The target is an HTH deoR-type domain-containing protein from Clostridia, or possibly one domain of it.

Target sequence: MNDRQQQLISLLCQRRSDSIQNLAMELGVCERTIRRDIEELTLTYPIETVRGRYGGGVRMADWYFQDRPKLTPKQTALLKRLAIGLHGEDLDEMNRILTHFAS

Starting nanobody, numbered sequentially along the chain: QVQLQESGGGLVQAGGSLRLSCAASGRGFTVLSMGWFRQAPGTEREFVAAIIKATGNTYYADSVKGRFTISIDKAKNTVYLQMNSLKPEDTAVYYCAARARDSSGRTEEYWGQGTQVTVSS

Predicted structure:
């Protein structure tokens, strides 16, 4: 895996999704090169295509992380305190945040 | 189209074991990875385990590490989940999922209908 492909995986793990156009611009290559890279990387990383206008995009599967950033214990405690006042969709989303990132 | 057929669910006592199977079939697709998710009533569907077909690399949710083992028969596109040391908290509908690339080069996720696993104390 070359340096550009390593950067691609890192960007997708961090951003979760991006357009082919943005990836090409950021990495300084044409869109065809990014599409070729993605085609190779989908064999070994759980990348999915995302339909969209004007070229579409790609995303990393929600369960895949190369580096798993964690909240500090202090940050985790703060979010748990704030969650007490949340309901419905907001509470669901906060619980997802805590499940993935709390330490 | 990719079709996923799950089997092996059922009722088991805590501490027991079950083995789930899921076969992916279809024409014009290349299966890239397979995995398992689960959903208990009143909760969101959660990731359980996945395996990348080309590398054999496996990934597990923290809640099942050391107890569950995912494996694949590449020739049959069939994934297995060996579930040992089952706990009542493992009770859920278990869904098979596959990432597959179609003839147009798009990679999409396909889902089975689910199989019930119930762990009694």
């Amino acid at each position: 895996m070359n340096d550009r492909q390593q950067q691609l995986i890192s960007l997708l793990c961090q951003r979760r999704s991006d357009s082919i156009q943005n990836l090409a611009m950021e990495l300084g290559v044409c869109e065809r090169t990014i599409r070729r890279d993605i085609e190779e990387l989908t064999l070994t990383y759980p990348i999915e295509t995302v339909r969209g206008r004007y070229g579409g995009g790609v995303r990393m599967a929600d369960w895949y992380f190369q580096d798993r950033p964690k909240l500090t214990p202090k940050q985790t405690a703060l979010l748990k305190r704030l969650a007490i006042g949340l309901h419905g969709e907001d509470l669901d989303e906060m619980n997802r945040i805590l499940t993935h990132f709390a330490s | 189209q990719v079709q996923l057929q799950e089997s092996g669910g059922g009722l088991v006592q805590a501490g027991g074991s079950l083995r789930l199977s899921c076969a992916a079939s279809g024409r014009g697709f290349t299966v890239l990875s397979m995995g398992w998710f689960r959903q208990a009533p009143g909760t969101e569907r959660e990731f359980v385990a996945a395996i990348i077909k080309a590398t054999g690399n496996t990934y597990y949710a923290d809640s099942v590490k050391g107890r569950f083992t995912i494996s694949i028969d590449k020739a049959k596109n069939t994934v297995y989940l060996q579930m040992n040391s089952l706990k009542p908290e493992d009770t859920a509908v278990y869904y098979c999922a596959a990432r597959a690339r179609d003839s147009s080069g798009r990679t999409e996720e396909y889902w089975g209908q689910g199989t019930q696993v119930t762990v009694s104390s």

All structures and changes in binding described here are computed predictions, not measurements.

What happens with leucine in place of the nanobody's Ala54, a CDR2 residue that only grazes the target's Leu43?

Result: The predicted effect is positive. Leu54 rests against Leu43, probably burying nonpolar surface that alanine is too short to cover. This design becomes the parent, the best so far and the basis for further substitutions.

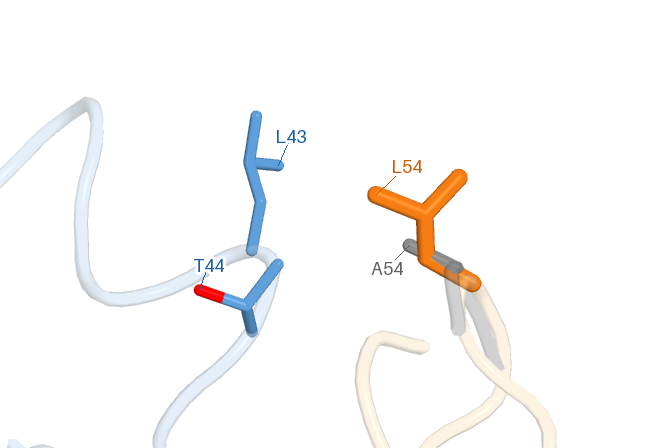
Leucine in place of Ala54 near the target's Leu43 and Thr44, with the old side chain gray, the new one orange and target residues blue. These views use one predicted model apiece and draw its polar contacts as dashes; the description keeps to bonds found in a majority of the models.

How does the parent respond to glutamate in place of Leu32 in CDR1 and asparagine in place of Leu54? The leucines lie against the target's Thr42 and Leu43, respectively.

Result: The pair is predicted to diminish binding greatly, and the parent stays. No reliable bound arrangement emerges. Polar groups may be costly to bury on this patch, but the substitutions cannot be judged separately.

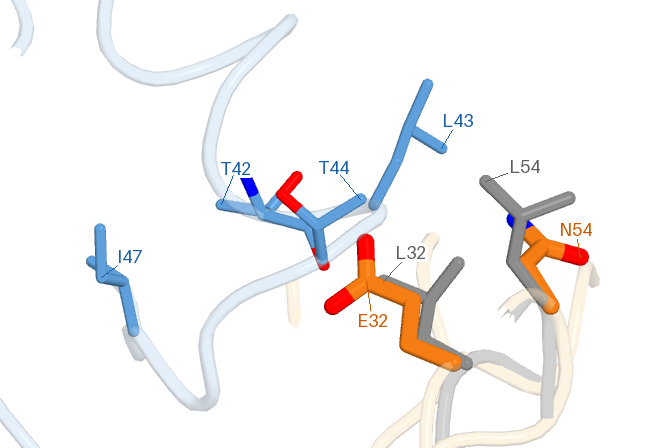
Glu32 and Asn54 overlaid on the parent's pose, with the target's Thr42, Leu43, Thr44 and Ile47.

In CDR3, Glu109 sits near another negative charge, the target's Glu48. What does aspartate in place of Glu109 do?

Result: The modelled interaction gets much weaker, so Glu109 is kept. Asp109 remains close to Glu48. Elsewhere, the nanobody's Ile52 gains contact with the target's Pro46, while its Thr107 loses a backbone-to-backbone hydrogen bond with the target's Thr49. The shorter side chain may unsettle the loop without relieving the repulsion.

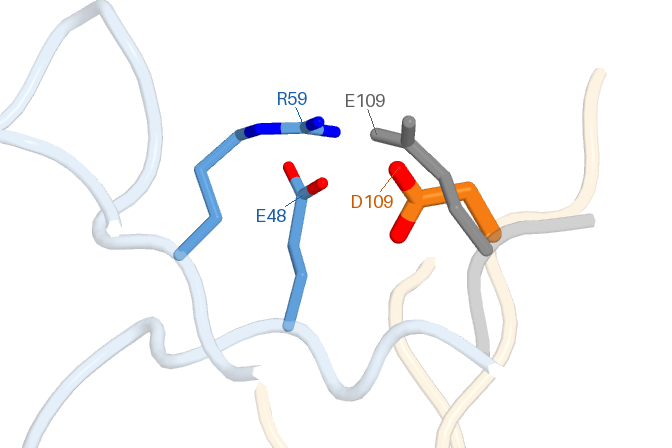
Aspartate in place of Glu109, with the target's Glu48 and Arg59.

Ile52 in CDR2 leans on the target's Thr44. What is the effect of histidine in place of Ile52?

Result: This substitution is predicted to be strongly deleterious and is dropped. The nanobody can no longer be placed with confidence. A flat, polar ring may fit poorly in the space that isoleucine fills.

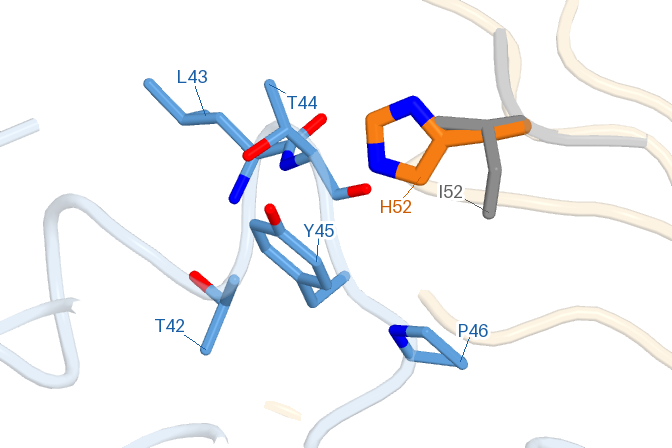
His52 overlaid on the parent's pose, with the target's Thr42 through Pro46.

What follows from asparagine in place of Arg106 and valine in place of Thr107, both in CDR3? Arg106 touches the target's like-charged Arg51. Thr107 contacts the target's Glu48 and hydrogen-bonds through its backbone to Thr49.

Result: Together they are predicted to boost binding, and this design becomes the parent. Asn106 still touches Arg51, without the repulsion. Val107 keeps threonine's contacts and also reaches the target's Thr42. Charge relief, added nonpolar contact or both could account for the gain.

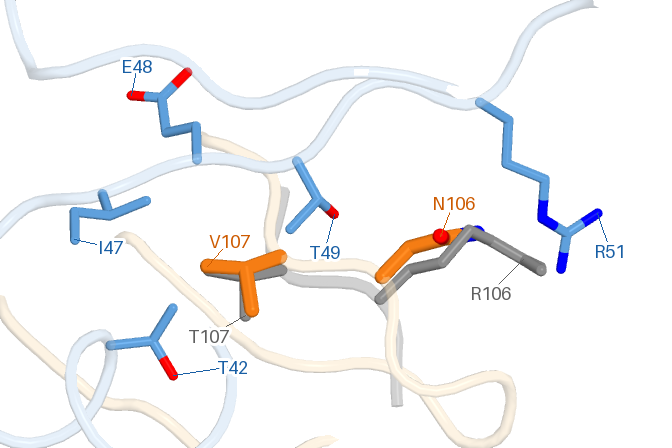
Asn106 and Val107 replacing arginine and threonine, with the target's Thr42, Ile47, Glu48, Thr49 and Arg51.

Thr55 in CDR2 rests on the target's Thr44. How does a design with leucine in place of Thr55 fare?

Result: The predicted effect is negative, and threonine stays. Leu55 touches the same target residue, so the contacts do not explain the loss. A small or polar side chain may suit this spot better.

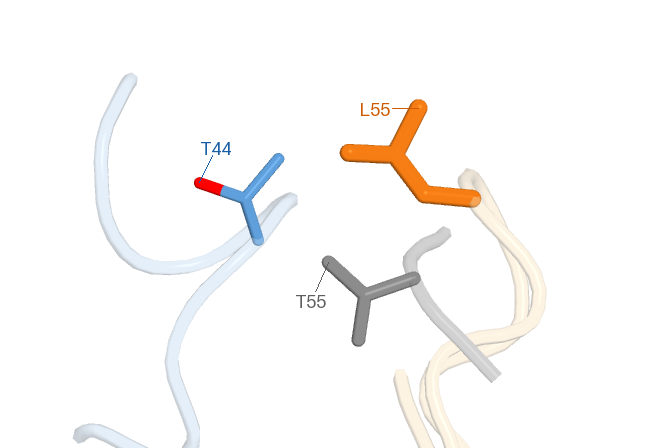
Leucine in place of Thr55, beside the target's Thr44.

What about arginine in place of Leu54, which lies against the target's Leu43?

Result: The substitution is predicted to be neutral, and the parent keeps leucine. Arg54 also contacts Leu43, plausibly through the hydrocarbon part of its side chain. With both outperforming alanine, reach seems to matter more here than a wholly nonpolar character.

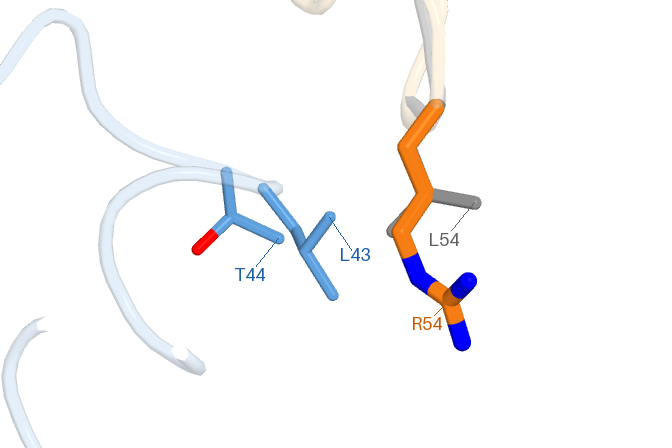
Arginine in place of Leu54 near the target's Leu43 and Thr44, with the parent overlaid on the new pose.

How does the design behave with serine in place of Asn106 and isoleucine in place of Val107? Asn106 touches the target's Arg51, while Val107 contacts its Thr42 and Glu48 and bonds to Thr49.

Result: The modelled interaction gets far weaker, and neither substitution is kept. Ser106 leaves Arg51 and only brushes Thr49. Ile107 retains valine's interactions and also presses against Thr49. Elsewhere, the nanobody's Leu32 loses the target's Thr42, and its Arg101 loses a hydrogen bond to the target's Glu39 backbone. The altered loop may shift the nanobody against this helix, though either substitution could be responsible.

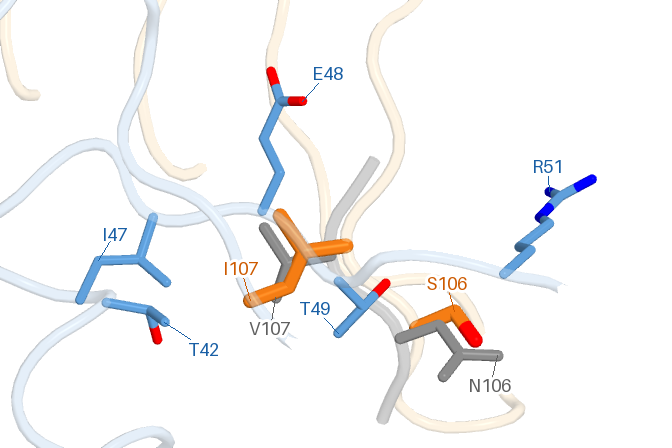
Ser106 and Ile107 replacing asparagine and valine, with the target's Thr42, Ile47, Glu48, Thr49 and Arg51.

Arg99 in CDR3 hydrogen-bonds to the target's backbone at Thr42, Tyr45 and Ile47 and lies against Pro46 and Glu48. What happens with phenylalanine in place of Arg99, plus tyrosine in place of Asn106 next to the target's Arg51?

Result: This design is predicted to diminish binding and is set aside. Phe99 touches the target's Pro46 and Ala61 but cannot make arginine's hydrogen bonds. Tyr106 keeps contact with Arg51, which gains a salt bridge to the nanobody's Asp102, while Val107 loses the target's Glu48. The missing hydrogen bonds probably outweigh the gains, although the two substitutions are not separated.

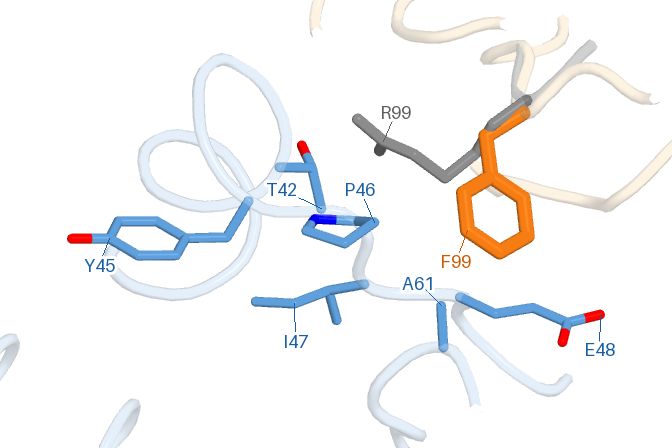
Phenylalanine in place of Arg99, with the target's Thr42, Tyr45, Pro46, Ile47, Glu48 and Ala61.

Ser104 in CDR3 makes only glancing contact with the target's Arg51. What does glutamine in place of Ser104 do?

Result: The predicted effect is negligible, so the parent stands. Gln104 hydrogen-bonds to Arg51 through its backbone. Such a bond may add little if it merely replaces one with water.

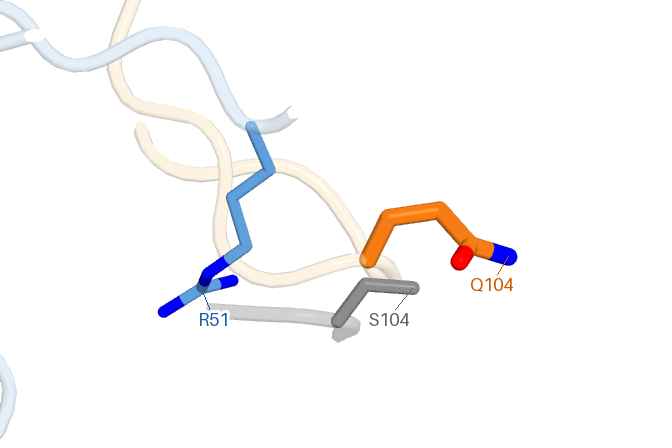
Glutamine in place of Ser104, beside the target's Arg51.

What is the outcome of valine in place of Leu32 and leucine in place of Ile52, positions that contact the target's Thr42 and Thr44, respectively?

Result: The predicted effect is strongly negative, and both are discarded. Val32 only skims the target's Thr42, Tyr45 and Pro46, and Leu52 moves to its Pro46 and Trp63. The nanobody's Ser33 gains the target's Trp63 as its Phe37 loses it, and its Leu54 takes over the target's Thr44 from Thr55. Arg99 trades its bond to the target's Thr42 backbone for one to Pro46. This rearrangement suggests that shape matters at one or both positions, beyond being nonpolar.

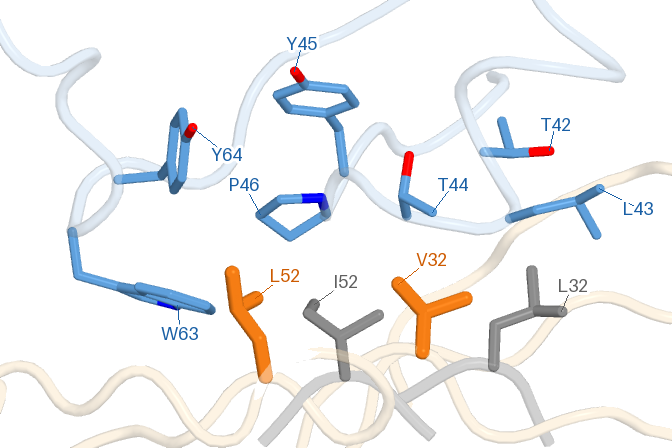
Val32 and Leu52 replacing leucine and isoleucine, with the target's Thr42 through Pro46, Trp63 and Tyr64.

How does the parent take leucine in place of Arg99 and threonine in place of Val107? Arg99 bonds to the target's backbone around Tyr45 and touches Pro46 and Glu48; Val107 meets the target's Thr42, Glu48 and Thr49.

Result: The combination is predicted to be highly deleterious, leaving the parent unchanged. Leu99 still touches Pro46 and Glu48, but the hydrogen bonds are gone. Thr107 keeps Glu48 and its bonds to Thr49 but loses Thr42. Both losses may contribute, and nonpolar contact seems a poor replacement for arginine's bonding.

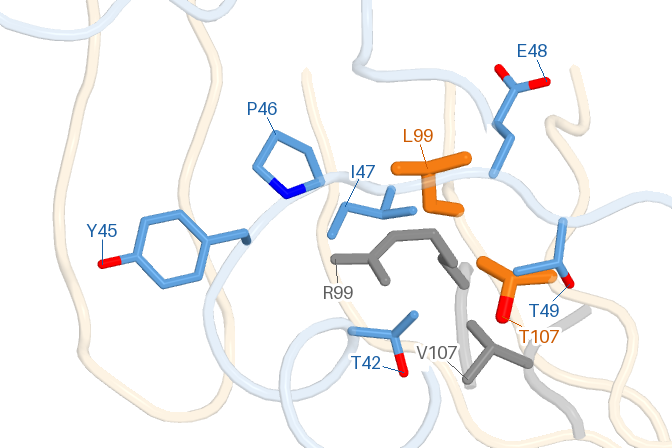
Leu99 and Thr107 replacing arginine and valine, with the target's Thr42 and Tyr45 through Thr49.

Tyr59 in CDR2 lies against the target's Trp63 and Tyr64, and Glu109 sits near the target's Glu48. What comes of serine in place of Tyr59 with glycine in place of Glu109?

Result: A large drop in binding is predicted, and the design is not carried forward. Ser59 contacts Trp63 but not Tyr64, and Gly109 hardly meets Glu48. Any relief of repulsion appears to be outweighed, perhaps by lost aromatic contact or by a more flexible CDR3.

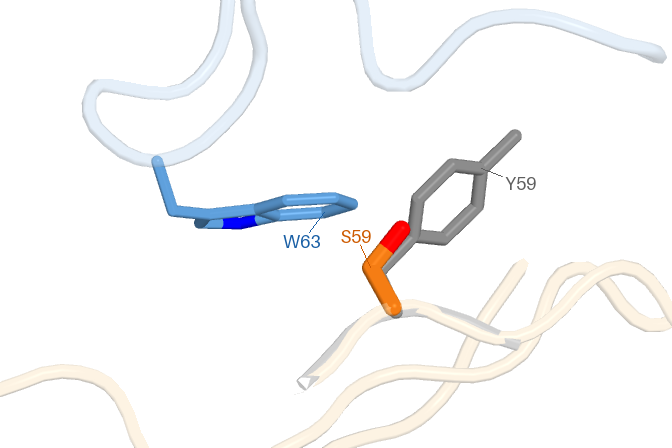
Serine in place of Tyr59 beside the target's Trp63, with the parent overlaid on the new pose.

What happens with threonine in place of Ser104, the residue that grazes the target's Arg51?

Result: The modelled interaction is about as strong as before, and serine stays. The Thr104 backbone hydrogen-bonds to Arg51, and the nanobody's Asn106 gains a bond to the target's Thr49. As with glutamine, extra polar contacts here seem to count for little.

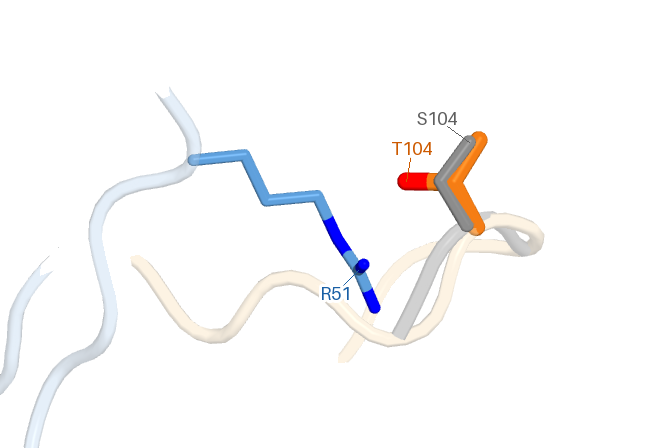
Threonine in place of Ser104 beside the target's Arg51, with the parent overlaid on the new pose.

How does asparagine in place of Ile52 affect a design in which that isoleucine rests on the target's Thr44?

Result: It is predicted to diminish binding sharply, so isoleucine remains. The model finds no dependable way to seat the nanobody. Since histidine does the same alone, this position probably needs a well-fitting nonpolar side chain.

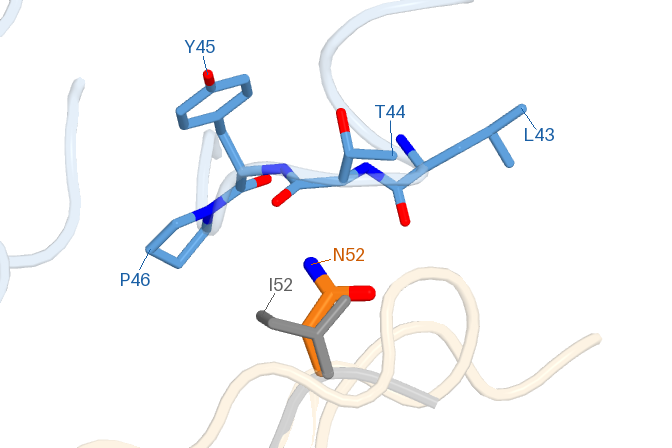
Asn52 overlaid on the parent's pose, with the target's Leu43 through Pro46.

In CDR3, Gly105 just brushes the target's Thr49, and Asn106 touches its Arg51. What follows from leucine in place of Gly105 and glutamine in place of Asn106?

Result: The pair is predicted to be neutral and is not adopted. Leu105 makes only faint contact with the target's Glu39. Gln106 keeps Arg51 and adds a hydrogen bond to Thr49. This stretch of the loop seems to accept larger side chains without profiting from them.

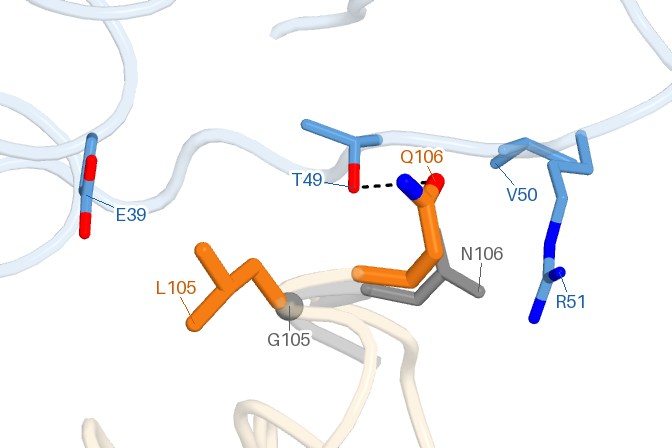
Leu105 and Gln106 replacing glycine and asparagine, with the target's Glu39, Thr49, Val50 and Arg51.

What is the effect of threonine in place of Arg99 and leucine in place of Arg101? Both CDR3 arginines hydrogen-bond to the target: Arg99 to the backbone of Thr42, Tyr45 and Ile47, and Arg101 to Thr42 and the Glu39 backbone.

Result: The modelled interaction gets dramatically weaker, and the parent is retained. No trustworthy complex is obtained. Neither replacement has arginine's reach or array of hydrogen-bond donors, so the loop probably loses its anchoring, though each arginine's share is unknown.

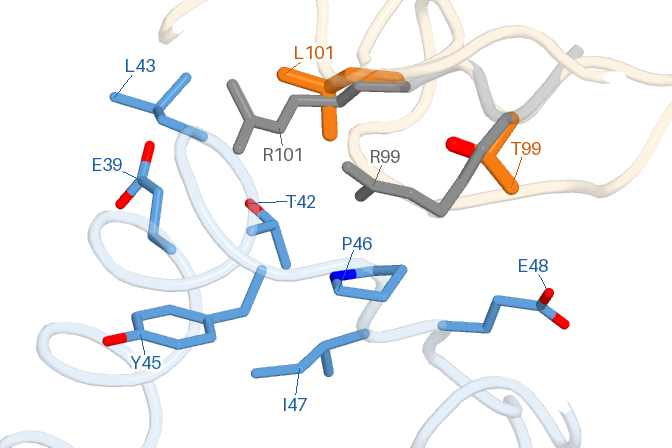
Thr99 and Leu101 overlaid on the parent's pose, with the target's Glu39, Thr42, Leu43 and Tyr45 through Glu48.

The best design overall carries leucine in place of Ala54, asparagine in place of Arg106 and valine in place of Thr107. It is predicted to bind far better than the starting nanobody, and its interface is modelled with confidence.

Final sequence: QVQLQESGGGLVQAGGSLRLSCAASGRGFTVLSMGWFRQAPGTEREFVAAIIKLTGNTYYADSVKGRFTISIDKAKNTVYLQMNSLKPEDTAVYYCAARARDSSGNVEEYWGQGTQVTVSS

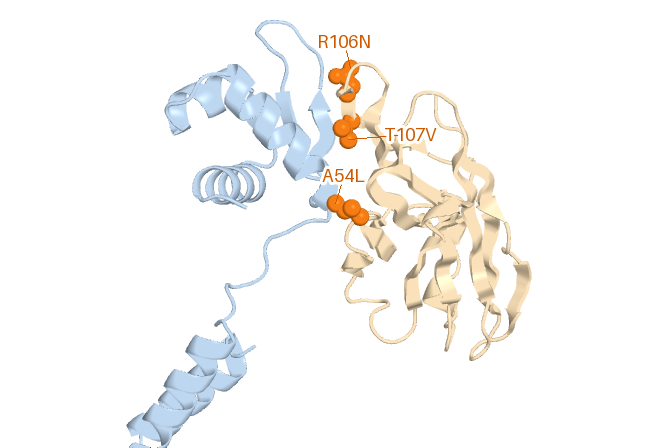
The whole final complex, with the target pale blue, the nanobody pale orange and the side chains that differ from the start as orange spheres.

The predictions favor a binder that covers the target's helical Thr42, Leu43 and Thr44 with closely fitted side chains: leucine at binder position 32, isoleucine at 52, threonine at 55, and leucine or arginine at 54. They also favor keeping Arg99 and Arg101, which hydrogen-bond to the target's backbone between Glu39 and Ile47. Along the target's strand, the preferred combination is valine at 107, with its backbone bonded to Thr49, and an uncharged amide at 106, facing Arg51. The target's Trp63 is covered by the binder's Phe37, Phe47, Ala50 and Tyr59, the last also reaching Tyr64; of these, only Tyr59 is varied, and never alone.

The predictions argue against polar residues at 52, leucine at 55 and shortening Glu109, despite the like charge nearby. Paired substitutions also caution against replacing Leu32, Tyr59 or the anchoring arginines, and against serine at 106 with isoleucine at 107. Positions 104 and 105 tolerate the changes tried but offer no predicted gain.